The target is a bacterial mRNA interferase of the RelE/StbE family, the toxin of a type II toxin-antitoxin system. Its sequence is: MVLYKTPSFIRAAKQLIKKNPYISNDFKNTLEKLAEDPFDAQLKTHKLKGRLFGSYACSVNYEIRIIFQLIKDDDKREKIILFEGIGTHDNVY

The binder is a nanobody of 118 residues, which starts as: QVQLQESGGGLVQAGGSLRLSCAASGTTLSDYDVGWYRQAPGKEREFVATISTDGSTLYADSVKGRFTISRDNAKNTVYLQMNSLKPEDTAVYYCAVFPDTASGYPYWGQGTQVTVSS

The predicted pose of the binder on its target:
């Protein structure tokens, strides 16, 4: 999987980690797992409903979620993870 | 408050062209990554294109070579130029602003209908 980290996503993640340094390792591990298999059981990946129908959420920890879409790139024979946001459980749901 | 308004949709013959516009109030679009998504009835919302603040772009395979995303910072507007339109491009097209804070999910517009007849 190719991680497509937009500048907006990177800025949001850096701000969150600056305020909550204790999640830094969990965040790094989450990105590594996403790159290997976005449906790894430890990620608890699930489809979102309503206005985010078509997007997925996965868990960084019990509070923090990453929202993304899976995009196919047939030209490069790759699957891309497009990050759409990061936030708390209450912000996502 | 960020508000997004898409425009430029309509009915067009297959092979034709349309340009969609996404205008914003309450924010400066050049500060954010912006995307276009589309949703046909009964289907999941599908990624179409994104333009990052550094000018880099990403397109869905289904639209590569036919659609171009661009922005005009002076007009606070993002565009989607759609060429060589096909019936399968028929959908409501949504502009999305990706947050640069831990707010959870993108800000979405109301959408504009594009209908491509054969």

The site spans a target helix bearing Ser8, Arg11 and Leu16, a sheet bearing Gln69, Glu84 and Ile86, and nearby loops, including the one around Leu52. The nanobody meets it with its framework and its three variable loops, CDR1, CDR2 and CDR3. Numbering runs sequentially along each chain and follows no antibody scheme. Every structure and effect described here is computed, and none has been confirmed by experiment. Each mutant is built on the best design so far, the baseline, and compared with it. Mutations are always in the binder.

The first mutant combines Asp33Ala, Leu58Thr and Ser103Thr. Asp33 in CDR1 hydrogen-bonds to the target's Thr6 and Ser8, Leu58 in CDR2 rests against target Tyr4, and Ser103 in CDR3 pairs its backbone with that of target Ile86. With these mutations, the binder is predicted to end up binding far worse. It cannot be placed reliably on the target, so its new contacts are unknown. Alanine cannot make aspartate's side-chain hydrogen bonds, a plausible cause, but the three changes cannot be separated.

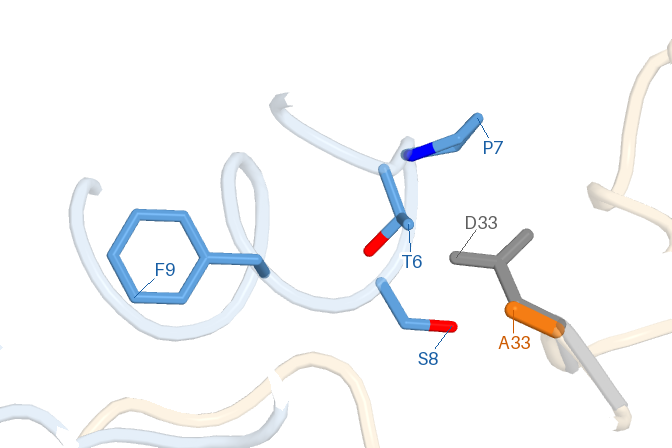
Asp33Ala near target Thr6, Pro7 and Ser8, with the mutant laid onto the earlier pose, the old side chain gray, the new one orange and target residues blue. Throughout, dashed lines are the polar contacts of just the one model drawn; only those that persist from model to model count as bonds in the text.

Asp33Tyr comes with Ser56Arg, replacing the same hydrogen-bonding aspartate and a CDR2 serine that grazes target Tyr4. In silico, the pair should lower affinity sharply. Again no dependable arrangement emerges. A tyrosine ring probably cannot reproduce the bonds of a short carboxylate, though the arginine may contribute too.

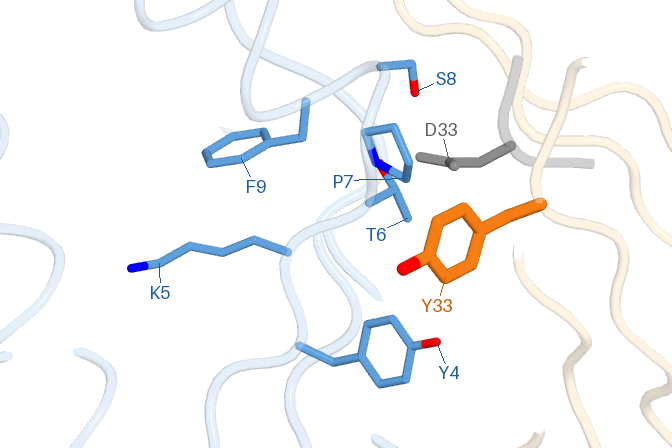
Asp33Tyr beside the target stretch from Tyr4 to Phe9.

Ser56Asn alone changes that lightly engaged serine near target Tyr4. This mutant seems, in the prediction, to bind more strongly than the baseline, and it becomes the new baseline. Asparagine is a little larger and still polar, yet it only brushes the same tyrosine, so the contacts do not explain the gain.

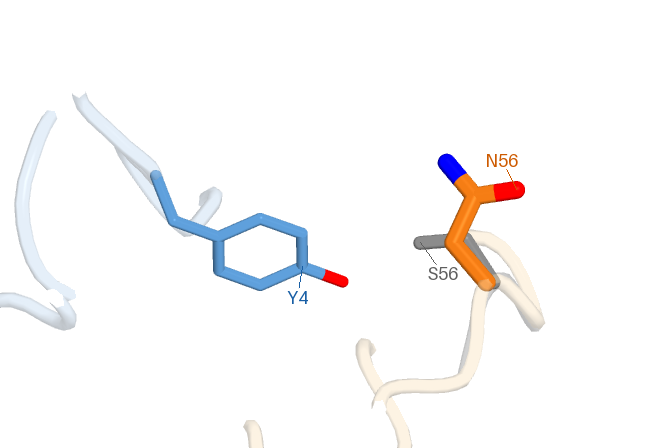
Ser56Asn next to target Tyr4.

The next mutant carries Asp31Ala, Tyr32His and Ser103Pro. In CDR1, the Asp31 backbone hydrogen-bonds to target Arg11 and Tyr32 skims target Ser8. Ser103, in this baseline, only lightly contacts target Ile86 and Asn91. Predicted binding deteriorates greatly, and the binder's placement is uncertain. Proline removes a backbone NH and restricts the loop's shape, which could disturb CDR3, but the CDR1 changes may also matter.

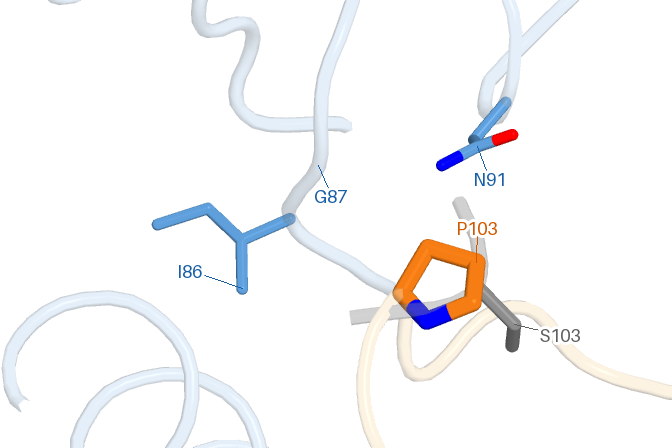
Ser103Pro with target Ile86, Gly87 and Asn91.

Ser52Gln, Ser103Glu and Pro106Asp alter a CDR2 serine lying against target Pro7, the serine near target Ile86, and a CDR3 proline lying against target Glu84. The binder is expected to end up binding far worse. There is no trustworthy structure to inspect, but adding acids near the target's Glu84 could cause repulsion.

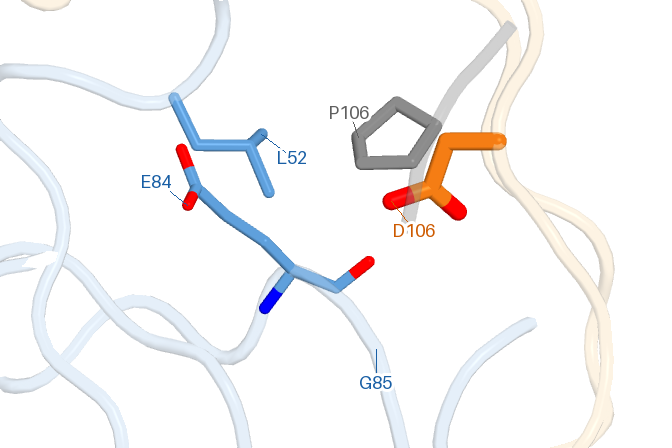
Pro106Asp, with the mutant laid onto the earlier pose, near target Leu52, Glu84 and Gly85.

Phe98Tyr and Tyr105Arg change two CDR3 aromatics, which sit against target Glu84 and Leu52 respectively. In silico, they should raise affinity, and both join Asn56 in the baseline. Tyr98 keeps the contact with Glu84. Arg105 keeps Leu52 and reaches target Val92, touching it and hydrogen-bonding to its backbone. That reach may outweigh the like charge of nearby target Arg51 and the loss of framework backbone bonds to target Gln69, although neither mutation is tested alone.

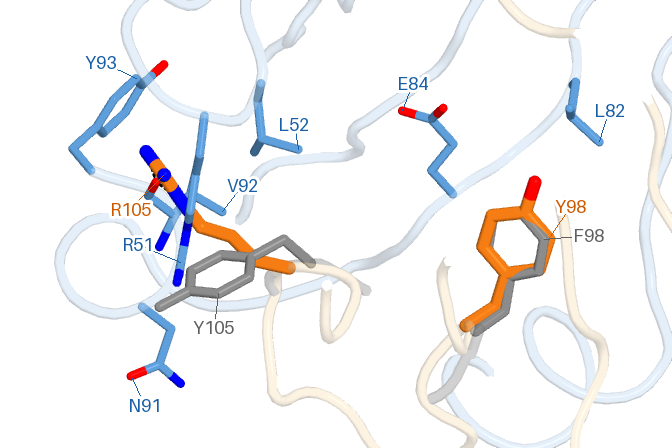
Tyr105Arg and Phe98Tyr among target Arg51, Leu52, Glu84 and Val92.

Asp100Phe and Thr101Lys are neighbours in CDR3. Asp100 forms a salt bridge with target Arg11, contacts target Ser8 and shares a backbone hydrogen bond with target Ala12, while Thr101 leans on target Gln15. Computed binding deteriorates. Phe100 settles among target residues including Phe9, Ala12 and Phe83, and Lys101 just reaches target Ile86. The salt bridge is gone, as are some CDR1 hydrogen bonds to the helix. Broader packing apparently does not repay the lost polar interactions.

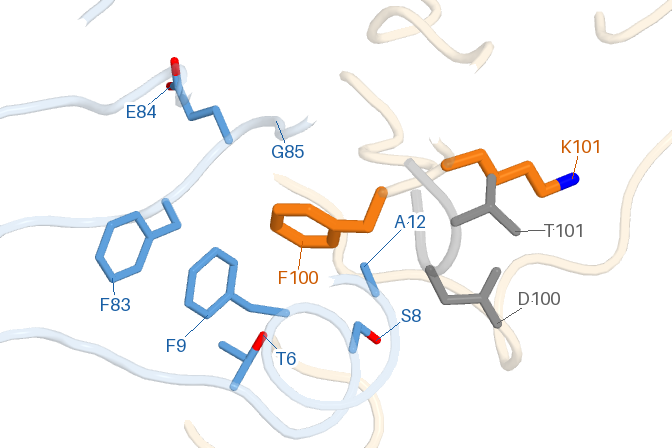
Asp100Phe and Thr101Lys with target Ser8, Phe9, Ala12, Phe83 and Glu84.

Gly104Leu adds a side chain where the CDR3 backbone hydrogen-bonds to the backbone of target Ile86. The modelled mutant seems to bind less strongly than the baseline. Leucine contacts a patch including target Ile67, Ile86 and Val92, but the backbone bond disappears, and binder Ala102 leaves target Leu16. Glycine probably permits a close approach or backbone shape that larger residues cannot match.

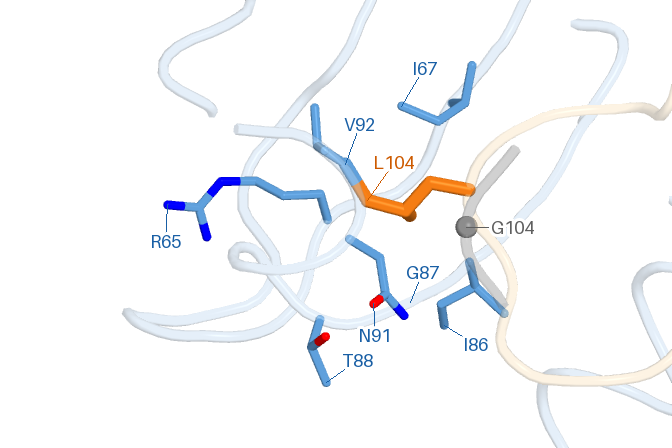
Gly104Leu among target Arg65, Ile67, Ile86, Asn91 and Val92.

Thr53Ser, Tyr98Asp and Gly104His come together. Thr53 in CDR2 has glancing contact with target Pro7 and Arg11, Tyr98 lies against target Glu84, and Gly104 bonds to target Ile86. The prediction has this binder binding far worse, with no well-defined position on the target. An acid facing Glu84 and a ring replacing the glycine are both plausible causes.

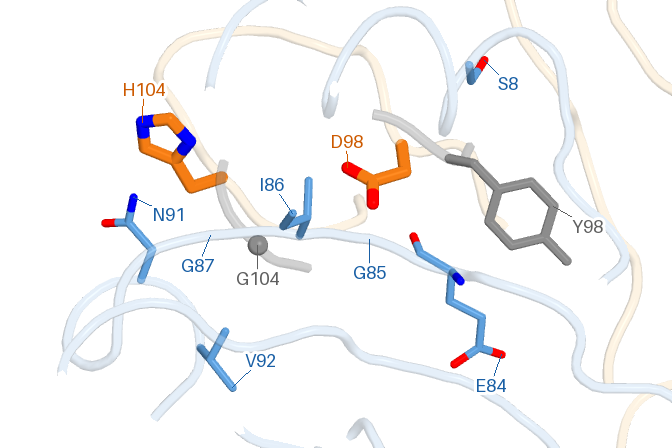
Gly104His and Tyr98Asp, with the mutant laid onto the earlier pose, near target Glu84, Ile86 and Asn91.

Pro99Gly, Ala102Pro and Pro106Gly redistribute the prolines of CDR3. Pro99 sits loosely by the target's helix and Glu84, Ala102 meets target Leu16, and Pro106 meets Glu84. In silico, affinity should fall steeply. Gly99 stays peripheral, Pro102 gives up Leu16 for faint contact with target Ile86 and Gly87, and Gly106 has no consistent partner. Binder Asp100 also loses its backbone bond to target Ala12, suggesting that moving the rigid points reshapes the loop.

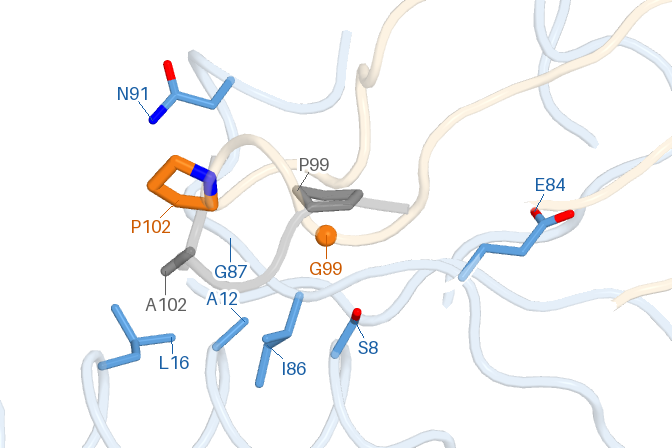
Ala102Pro and Pro99Gly with target Ala12, Leu16, Glu84 and Ile86.

Asp33His changes only the aspartate that hydrogen-bonds to target Thr6 and Ser8. Predicted binding deteriorates severely, and no reliable complex is found. Here the loss belongs to position 33 alone. Histidine can form hydrogen bonds, but it is bulkier and lacks the negative charge that probably suits the hydroxyls and exposed backbone NH groups at the start of the target helix.

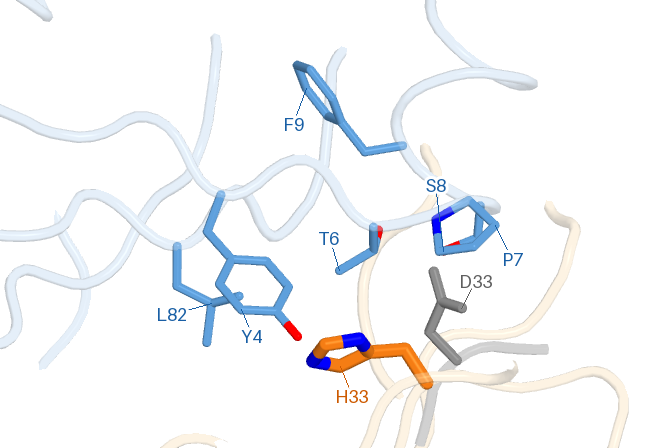
Asp33His near target Thr6, Pro7, Ser8 and Phe9.

Ala102Tyr and Gly104Ile enlarge the alanine against target Leu16 and the glycine bonded to target Ile86. By computation, this mutant appears to bind less strongly than the baseline. Tyr102 spreads over target Gln15, Leu16, Lys19 and Ile86, and its backbone bonds to Gln15. Ile104, however, loses the backbone bond and makes no lasting contact. Given the leucine result, position 104 is the likelier cause, and the tyrosine's own effect remains unknown.

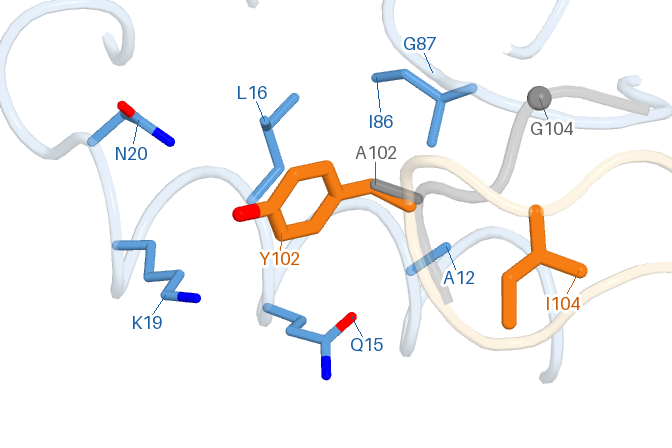
Ala102Tyr and Gly104Ile with target Gln15, Leu16, Lys19 and Ile86.

Asp31Gln, Tyr32Arg and Arg105Pro span two loops. The Asp31 backbone bonds to target Arg11, Tyr32 grazes target Ser8, and Arg105 contacts target Leu52 and Val92 close to target Arg51. The binder is predicted to end up binding better, and all three mutations enter the baseline. Gln31 only skims Arg11, and Arg32 has no stable partner. Pro105 nestles against target Leu52 and Ile67, and the backbones of binder Arg45 and Phe47 regain their bonds to target Gln69. Relief of the repulsion with Arg51 may help, but no single mutation can take the credit.

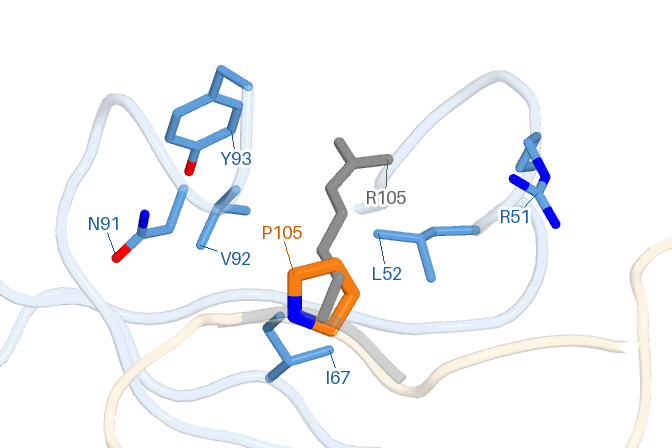
Arg105Pro among target Arg51, Leu52, Ile67 and Val92.

Pro105Gly removes the ring that lies against target Leu52 and Ile67. In silico, this should leave affinity about the same, and the baseline keeps its proline. Glycine makes only slight contact with target Ile67 and Glu84, so neither the packing nor the rigidity of proline seems essential here.

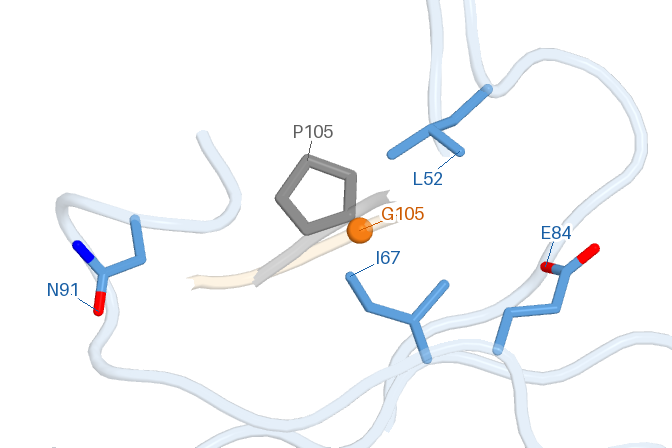
Pro105Gly with target Leu52, Ile67, Glu84 and Asn91.

Asp100Val replaces just the aspartate that touches target Ser8 and forms the salt bridge with target Arg11. Modelled binding deteriorates greatly. Val100 instead lies against target Glu84 and pairs with its backbone. Binder Ala102 shifts from target Leu16 and Ile86 to Leu52 and Tyr93, and binder Ser103 loses its backbone bond to Ile86. Together with the phenylalanine mutant, this suggests that the salt bridge helps hold CDR3 in position.

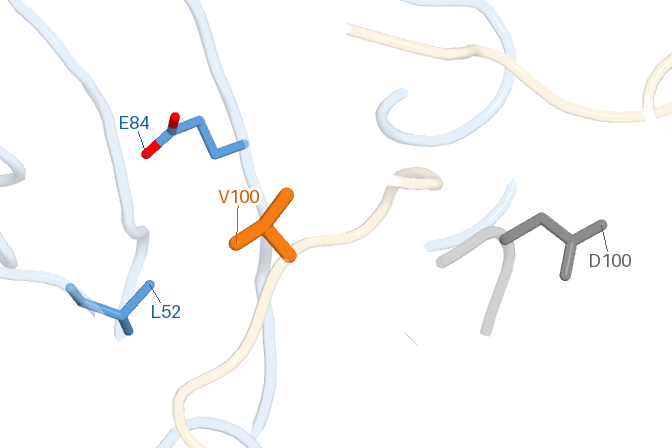
Asp100Val, with the old binder laid onto the new pose, near target Leu52 and Glu84.

Asp33Ser puts a small, neutral hydroxyl in place of the carboxylate that bonds to target Thr6 and Ser8 beside Pro7. This mutant is predicted to bind far less strongly than the baseline. Serine still touches Thr6, but the hydrogen bonds are gone. Being small and polar seems insufficient, and every substitution tried here is consistent with a need for aspartate's particular reach and charge.

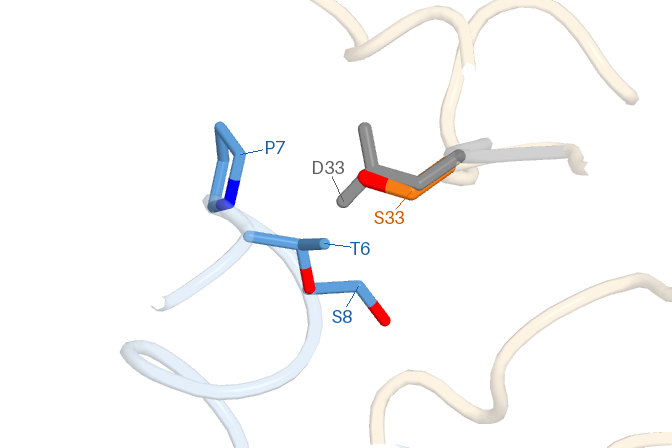
Asp33Ser beside target Thr6, Pro7 and Ser8.

Pro99Gly and Ala102Pro now appear with Ser103Gly. Pro99 lightly contacts the target's helix and Glu84, Ala102 sits against target Leu16 and Ile86, and the Ser103 backbone bonds to Ile86. The binder is expected to end up binding far worse. Yet Gly99 still grazes the helix, Pro102 rests on target Ala12, Gln15 and Leu16, and Gly103 keeps the backbone bond. The contacts do not explain so large a loss, though altered loop flexibility might.

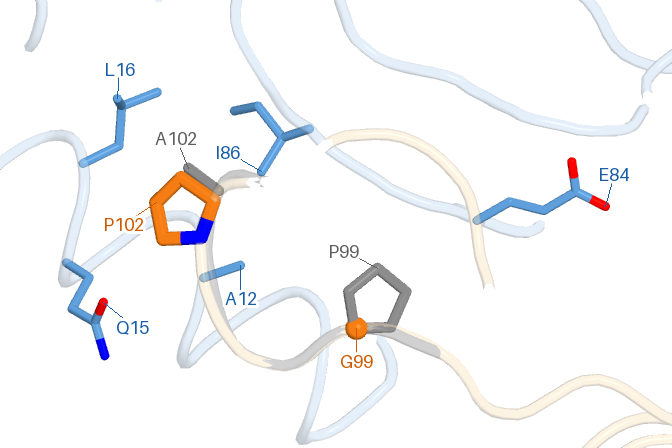
Ala102Pro and Pro99Gly near target Ala12, Gln15, Leu16 and Ile86.

Thr101Gln and Gly104Ile change a threonine at the fringe of target Ala12, Gln15 and Ile86, and the glycine bonded to Ile86. In silico, they should lower affinity. Gln101 rests against Gln15, but Ile104 loses the backbone bond and merely brushes target Asn91, and the framework's backbone bonds to target Gln69 also go. This again fits a need for glycine at 104, although the glutamine's share is unresolved.

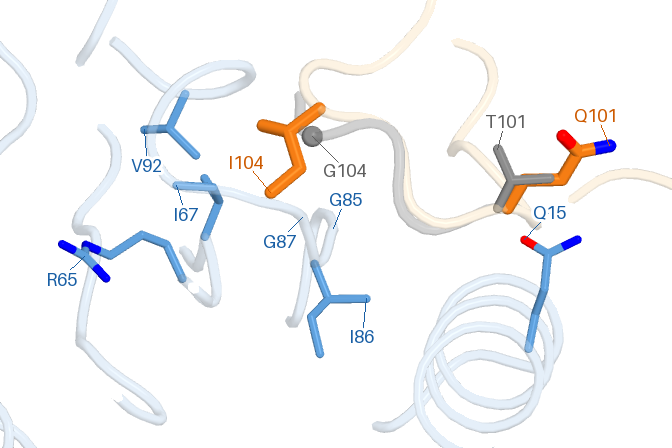
Gly104Ile and Thr101Gln with target Gln15, Ile67, Ile86 and Gly87.

The best design overall carries Asp31Gln, Tyr32Arg, Ser56Asn, Phe98Tyr and Tyr105Pro relative to the start. It is predicted to bind far better than the starting nanobody, with a confidently modelled interface. Its sequence is: QVQLQESGGGLVQAGGSLRLSCAASGTTLSQRDVGWYRQAPGKEREFVATISTDGNTLYADSVKGRFTISRDNAKNTVYLQMNSLKPEDTAVYYCAVYPDTASGPPYWGQGTQVTVSS

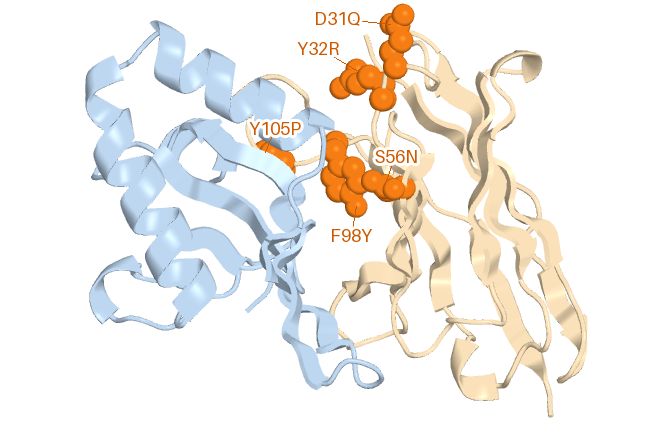
The whole final complex, with the target pale blue, the binder pale orange and the side chains that differ from the start as orange spheres.

For this target, the predictions favor a binder that offers two aspartates to the helix: Asp33 to hydrogen-bond with target Thr6 and Ser8, and Asp100 to pair with target Arg11. They also favor glycine at 104, where the binder's backbone, along with that of Ser103, bonds to target Ile86. Ala102 against target Leu16 and the prolines at 99 and 106 look worth keeping, though that evidence comes only from combined mutations.

The framework supplies much of the remaining modelled interface and is never varied here. Binder Tyr37 hydrogen-bonds to target Glu84, binder Glu44 and Lys64 form salt bridges with target Lys47 and Asp73 respectively, and the binder's aromatic Phe47 and Trp108 cover target Ile71, Leu82 and Leu52.

The room for change lies around these anchors. The predictions favor asparagine at binder position 56, accept tyrosine at 98, glutamine at 31 and arginine at 32, and treat proline and glycine about equally at 105. They argue against replacing either aspartate or adding bulk at 104 and, less certainly, against moving the CDR3 prolines or placing acids beside target Glu84. Above all, they disfavor extra packing that comes at the cost of the salt bridge to target Arg11 or the backbone pairing with target Ile86.